The target is a putative bacterial endonuclease: MKTSYVYILTNKYRTTFYIGITSELTKRIAEHQLGKGSLFTAKYNLKYLIYYEEFLDIQQAIKREKQLKSWKKDWKIDLVKKKNPELKTIELI

Starting nanobody (VHH), numbered sequentially along the chain: QVQLQESGGGLVQAGGSLRLSCAASGNLSNILFMGWYRQAPGKERELVAGIRVLGREIYADSVKGRFTISRDNAKNTVYLQMNSLKPEDTAVYYCAVKKLAPGVGVGVEFYWGQGTQVTVSS

A model of the two together, with the target as the first chain:
């Protein structure tokens, strides 16, 4: 059984947020940091991880990803702030 | 949980070589860093060398050119080859793993081995 992650990236100024899903969180975030994650995240420098949720069931992760993608920006920010009030980057290094 | 077992320390004369090993077991997903720190008596624990995500190596300036970090992914083991050893390298060497915390959040966890003594005599 492979763990799945729903994660949130943002830019330097915390004005734009990207919702992603992966089974290999650290590898995927490192790819985003190198500009190799997606065309959208590379174009807008969305490379700073600020939040993640772990799932043992990929179908629940997919459902959560779709839910978060449908949310208004302020709702995403409120979610993250419950655990990360300053929207600080989770440092990979 | 991650368990770390170091080996390979000992007594060596200045100019000599040692190879440290650290075998990791347990939950090894989402590792950010695996490598070595050291602590001499009366000093703070300091980074020596390690391997970060995507295989990127990092070294303290004091050991560049003398120490080499490597990893055997099949054995979940990192090695520190220490050449041209100096008395200043005398310390307890600790294997360390940094990884993302499980669950919902923003956390990082650190795991340390028990340490292995390296003593370099002049």
């Amino acid at each position: 059984m492979k763990t799945s992650y729903v994660y949130i990236l943002t830019n330097k100024y915390r004005t734009t947020f990207y919702i992603g899903i992966t089974s290999e969180l650290t590898k995927r975030i490192a790819e985003h940091q190198l500009g190799k994650g997606s065309l959208f995240t590379a174009k807008y420098n969305l490379k700073y991880l600020i939040y993640y949720e772990e799932f043992l069931d990929i179908q629940q992760a997919i459902k959560r990803e779709k839910q978060l993608k449908s949310w208004k920006k302020d709702w995403k920010i409120d979610l993250v702030k419950k655990k990360n009030p300053e929207l600080k980057t989770i440092e990979l290094i | 949980q991650v368990q770390l077992q170091e080996s390979g320390g000992g007594l060596v004369q200045a100019g000599g070589s040692l190879r440290l090993s650290c075998a990791a077991s347990g939950n090894l997903s989402n590792i950010l860093f695996m490598g070595w720190y050291r602590q001499a008596p009366g000093k703070e624990r300091e980074l020596v060398a390690g391997i970060r995500v995507l295989g990127r190596e990092i070294y303290a300036d004091s050991v560049k050119g003398r120490f080499t970090i490597s990893r055997d992914n099949a054995k979940n083991t990192v090695y520190l080859q220490m050449n041209s050893l100096k008395p200043e390298d005398t310390a307890v060497y600790y294997c360390a793993v940094k990884k993302l915390a499980p669950g919902v959040g923003v956390g990082v966890e650190f795991y340390w081995g028990q340490g292995t003594q390296v003593t370099v005599s002049s």

All structures here are computed, so every effect on binding is a prediction rather than a measurement.

Design 1 makes the swap Gly105Arg in the starting nanobody, which is the parent until a design outranks it. This CDR3 glycine forms a backbone-to-backbone hydrogen bond with target strand residue Tyr52. The design ranks worse. No reliable pose emerges, so its contacts are unknown, but a side chain may disturb the close approach of the backbones.

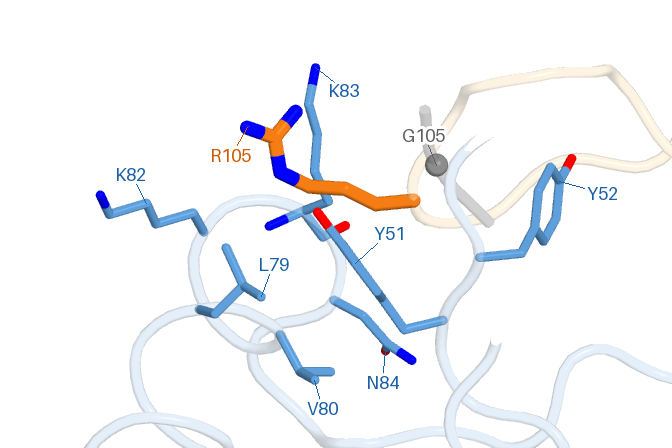
Gly105Arg overlaid on the parent's pose, with the old residue gray, the new one orange, and target residues including Tyr51, Tyr52 and Lys83 blue. These views use one predicted model apiece and draw its polar contacts as dashes; only those that persist from model to model count as bonds in the text.

Design 2 is Ile31Gly, at a CDR1 residue that only grazes target Thr26. Predicted affinity is lower, and the binding mode is uncertain. So faint a contact does not explain the loss, though glycine may loosen the loop.

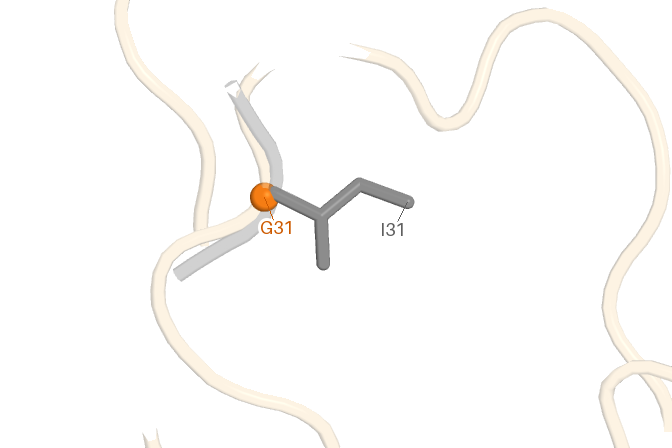
Ile31Gly, with no target residue near enough to draw.

Design 3, Gly105Gln, replaces the glycine paired with the backbone of target Tyr52. The swap is predicted to be harmful and yields no dependable pose. Neutral glutamine fares poorly, as arginine does, suggesting a problem of space or backbone shape rather than charge.

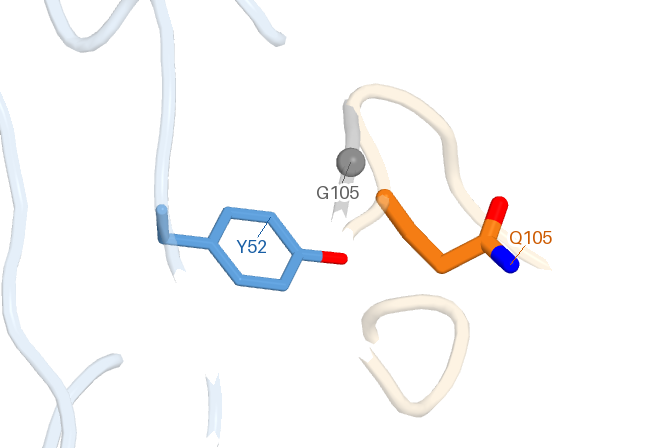
Gly105Gln beside target Tyr52.

Design 4 combines Leu32Ser + Leu100Gln + Gly103Asn. CDR1's Leu32 rests against target Thr26 and Leu92. In CDR3, Leu100 contacts target Leu25, Thr26 and Tyr52, while Gly103 hydrogen-bonds through its backbone to target Glu54. The combination ranks worse and cannot be placed with confidence. Making both leucines polar may weaken hydrophobic packing, but no swap is isolated.

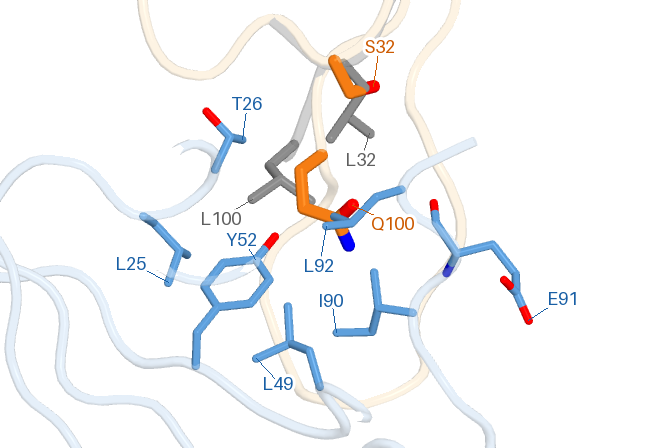
Leu100Gln and Leu32Ser overlaid on the parent's pose, near target Leu25, Thr26, Tyr52 and Leu92.

Design 5 carries Leu32Lys + Ala101Met + Val104Met. Leu32 touches target Thr26 and Leu92. In CDR3, Ala101's backbone bonds to target Tyr52, and Val104 lies against target Tyr51 and Glu53. The set is predicted to be deleterious. Its pose is unresolved, so crowding by the longer side chains is only a guess.

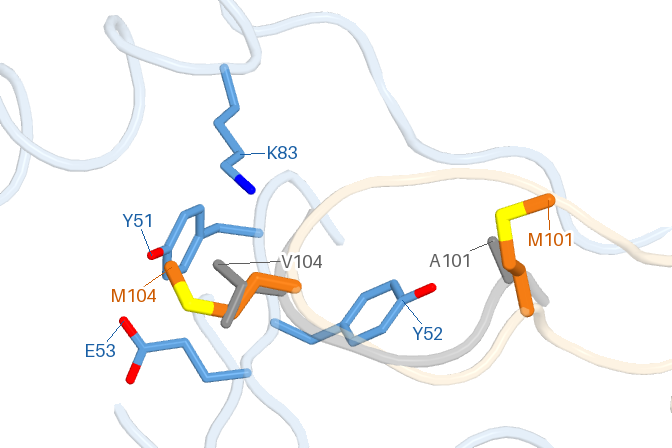
Val104Met and Ala101Met with target Tyr51, Tyr52, Glu53 and Lys83.

Design 6 is Gly103Tyr, where the parent's backbone hydrogen-bonds to target Glu54. Predicted affinity falls. The new contacts are uncertain, but the loop may need glycine's flexibility to meet the target strand.

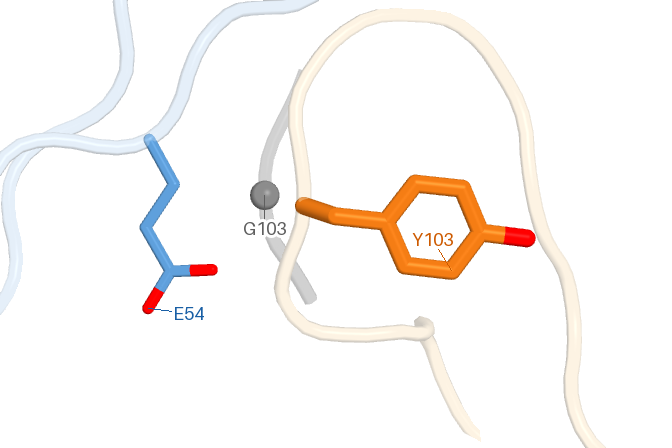
Gly103Tyr beside target Glu54.

Design 7, Gly105Tyr, again changes the backbone partner of target Tyr52. It ranks below the parent, without a trustworthy pose. Charged, polar and aromatic replacements now all lose, which suggests that this position needs glycine itself.

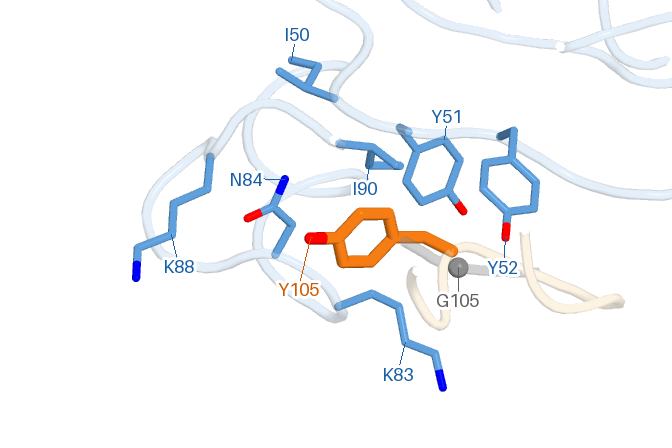
Gly105Tyr among target Ile50, Tyr51, Tyr52 and Ile90.

Design 8 joins Arg52His + Ala101Tyr + Gly105Leu. The binder's Arg52, in CDR2, leans on target Ile93, while the other two residues make backbone hydrogen bonds to target Tyr52. Together the swaps are predicted to be harmful, and the binder's placement is unclear. Losing Gly105 could be enough, although the others may contribute.

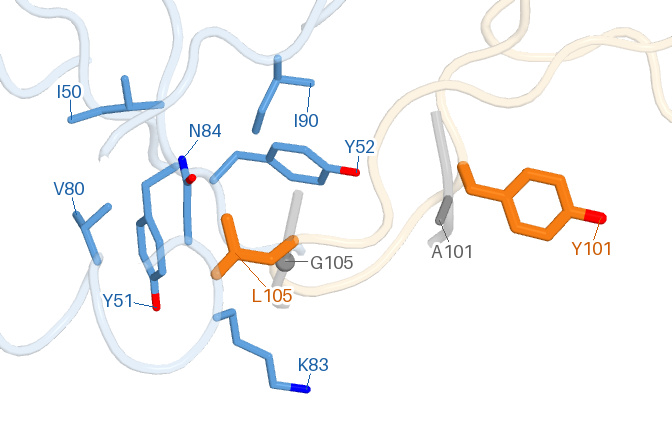
Gly105Leu and Ala101Tyr near target Tyr51, Tyr52 and Ile90.

Design 9 makes Pro102Tyr + Gly105Leu + Val106Leu, all in CDR3. Pro102 brushes target Glu54, Gly105 pairs with target Tyr52, and Val106 contacts target Asn84 and Ile90. This design ranks worse. No firm pose is available, but the added bulk may distort the loop along the strand.

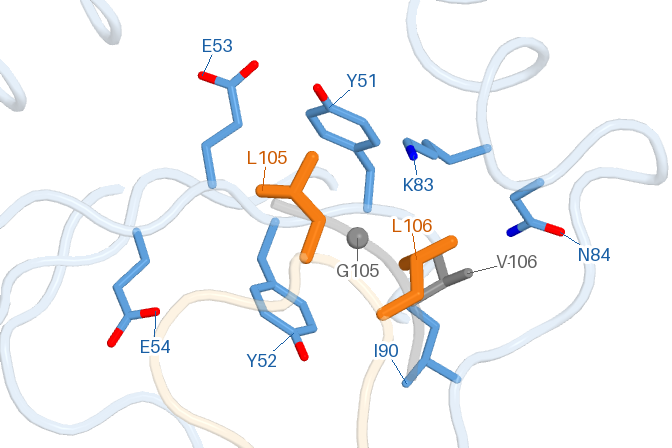
Val106Leu and Gly105Leu near target Tyr52, Asn84 and Ile90.

Design 10 is Asn30Val in CDR1. The asparagine hydrogen-bonds to target Tyr5 and sits against both it and target Thr26. The swap is predicted to be deleterious, leaving the pose in doubt. Valine gives up the side-chain hydrogen bond and may be too short to compensate through packing.

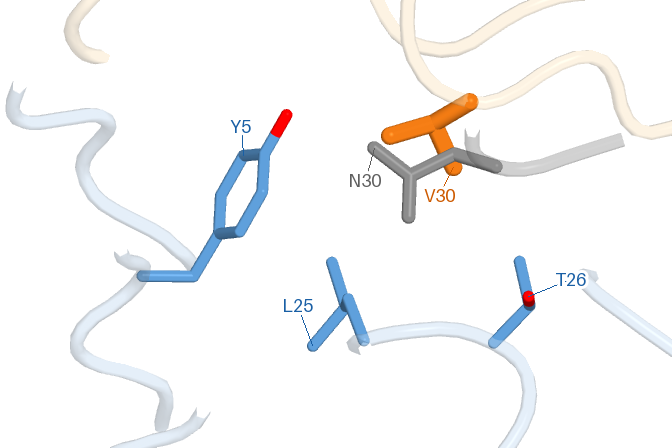
Asn30Val with target Tyr5, Leu25 and Thr26.

Design 11, Gly107Tyr, alters another CDR3 glycine whose backbone bonds to target Tyr52. Predicted affinity is lower. Contacts cannot be assigned reliably, though an aromatic ring may not fit where the loop runs so close to the target.

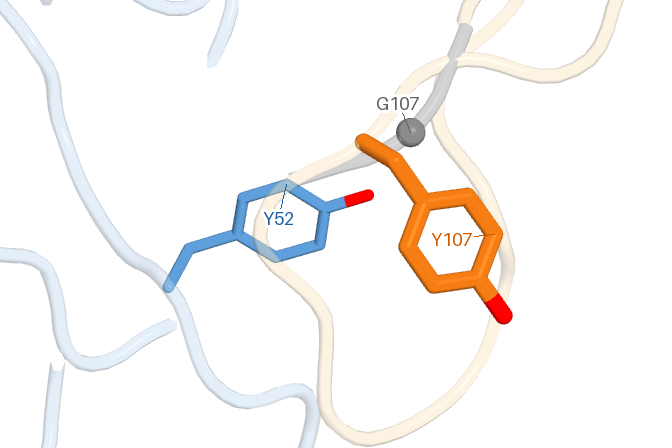
Gly107Tyr beside target Tyr52.

Design 12 combines Leu32Arg + Gly105Asn + Val108Ile. Leu32 contacts target Thr26 and Leu92, Gly105 bonds to target Tyr52, and CDR3's Val108 skims target Ile90 and Glu91. The result ranks worse and has no convincing pose. Replacing Gly105 is again a plausible cause, as is putting a charge near target Leu92.

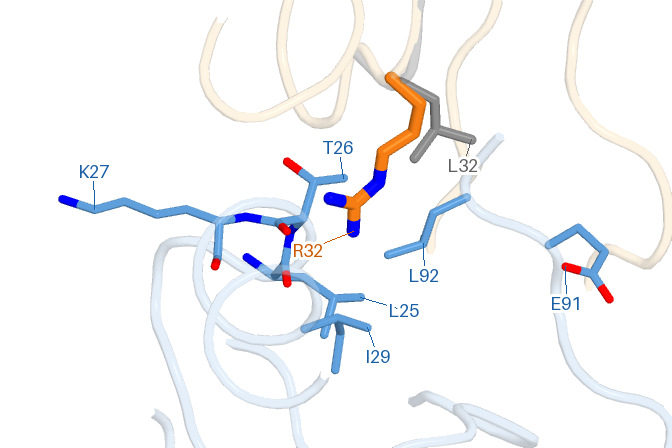
Leu32Arg overlaid on the parent's pose, near target Thr26, Ile29 and Leu92.

Design 13 is Arg52Tyr, changing the binder residue that rests on target Ile93. The swap is predicted to be neutral, so the starting sequence remains the parent. The pose is uncertain, but the tie hints that arginine's charge is dispensable here.

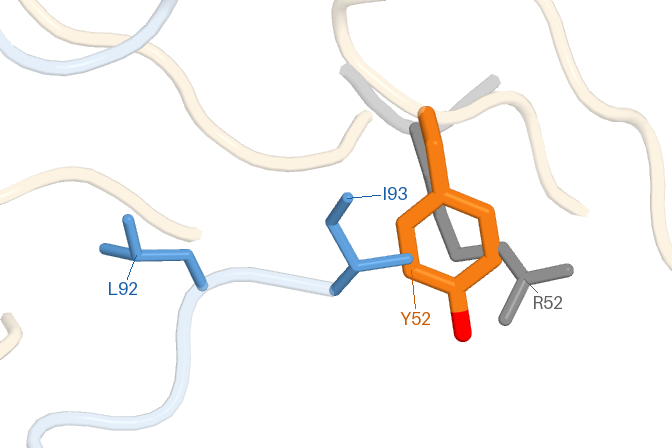
Arg52Tyr with target Leu92 and Ile93.

Design 14, Val106Pro, replaces the valine lying against target Asn84 and Ile90. It ranks better and becomes the parent. Proline keeps both contacts and adds target Lys83, which the binder's Val104 now reaches too. Sitting between two glycines, the ring may steady a flexible loop in a shape that suits the target strand.

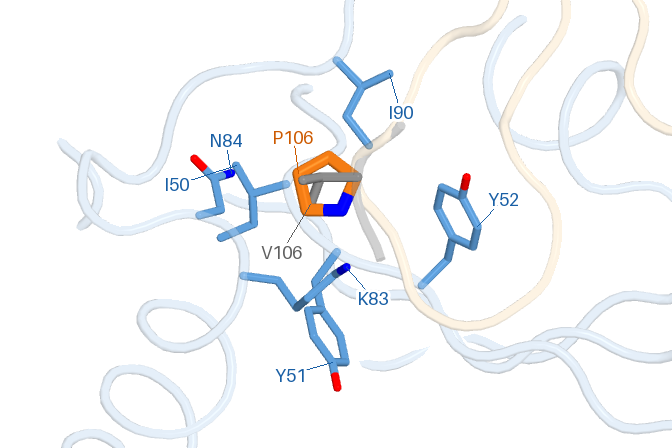
Val106Pro among target Ile50, Lys83, Asn84 and Ile90.

Design 15 adds Asn30Leu + Arg52Leu + Leu54Val. In this parent, Asn30 hydrogen-bonds to target Tyr5 and touches target Thr26. In CDR2, Arg52 meets target Ile93 and Leu54 meets target helix residue Ala30. The set is predicted to be beneficial, and all three swaps carry forward.

Leu30 lies against target Tyr5 and Thr26, Leu52 contacts target Leu92, and Val54 spans target Lys27 and Ala30. Elsewhere in the binder, Ile31 gains a backbone hydrogen bond to target Thr26, Phe33 reaches target Ile93, and Arg56 reaches target Leu34. CDR1 and CDR2 seem to settle more closely against the helix and the C-terminal tail. Leucine at position 30 may offer reach that valine lacks, but no single swap can be credited.

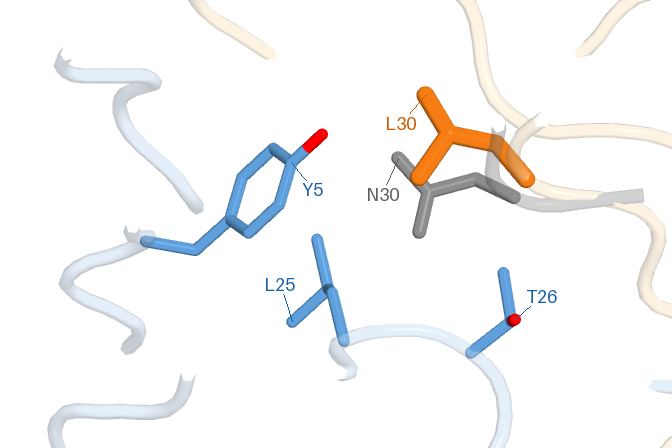
Asn30Leu with target Tyr5, Leu25 and Thr26.

Design 16 is Phe110Arg, at a CDR3 residue in only marginal contact with target Ile93. Predicted affinity is higher, making this the new parent. Arg110 hydrogen-bonds to the backbone of target Ile93, while the binder's Val108 loses its packing against target Ile90. Because Ile93 ends the target chain, a positive hydrogen-bond donor probably suits its terminal oxygens better than a phenyl ring does.

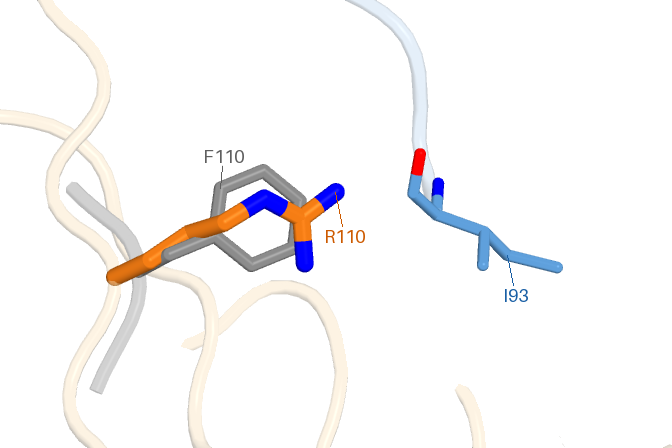
Phe110Arg beside target Ile93.

Design 17 makes Lys98Ile in CDR3. The lysine hydrogen-bonds to the backbones of target Glu91 and Ile93 and also leans on the latter. The design ranks far worse, and the parent stays. Ile98 holds no stable target contact. The binder's Leu30 gains target Leu25, but Leu52 loses target Leu92 and Arg56 loses target Leu34. Lysine likely anchors the tail through bonds that isoleucine's side chain cannot make, and its removal appears to unsettle CDR2 as well.

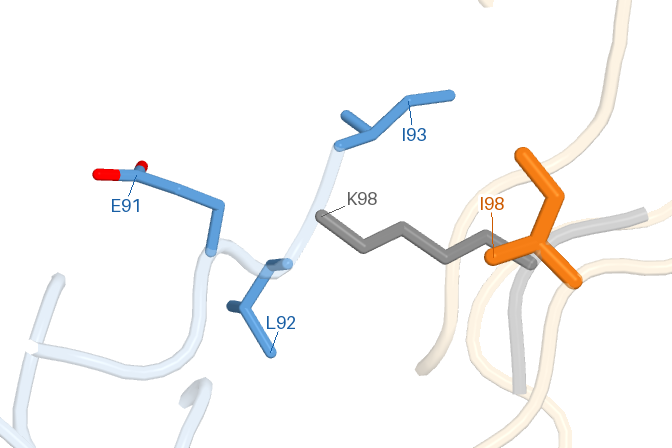
Lys98Ile with target Glu91, Leu92 and Ile93.

The best overall is design 16, carrying Asn30Leu + Arg52Leu + Leu54Val + Val106Pro + Phe110Arg. It ranks far better than the start, with moderate confidence in its predicted interface.

Its sequence: QVQLQESGGGLVQAGGSLRLSCAASGNLSLILFMGWYRQAPGKERELVAGILVVGREIYADSVKGRFTISRDNAKNTVYLQMNSLKPEDTAVYYCAVKKLAPGVGPGVERYWGQGTQVTVSS

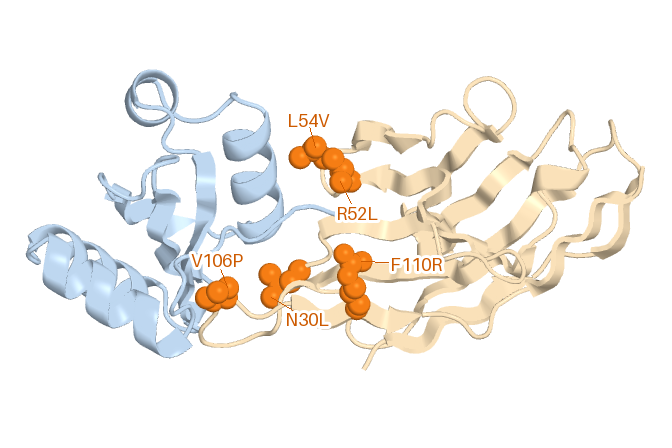
The whole final complex, with the target pale blue, the binder pale orange and side chains that differ from the start as orange spheres.

Against this target, the predictions favor a CDR3 whose backbone hydrogen-bonds to target strand residues Tyr52 and Glu54 through Ala101, Gly103, Gly105 and Gly107. The binder's Leu100 and Val104 supply nonpolar packing around these bonds, and proline is preferred to valine at 106, facing target Ile50, Lys83, Asn84 and Ile90.

In CDR1 and CDR2, they favor the aliphatic Leu30, Leu52 and Val54 as a group, covering target Tyr5, the helix around Thr26 to Ala30, and the tail's Leu92 and Ile93. The backbone of that tail is best matched by long, positively charged donors, the binder's Lys98 and Arg110.

The predictions argue against adding side chains at the three CDR3 glycines, reducing Ile31 to glycine, or placing valine alone at position 30. Polar or charged replacements for Leu32 are suspect, though they appear only in combinations. Trading Lys98 for a nonpolar residue such as isoleucine is expected to be especially costly.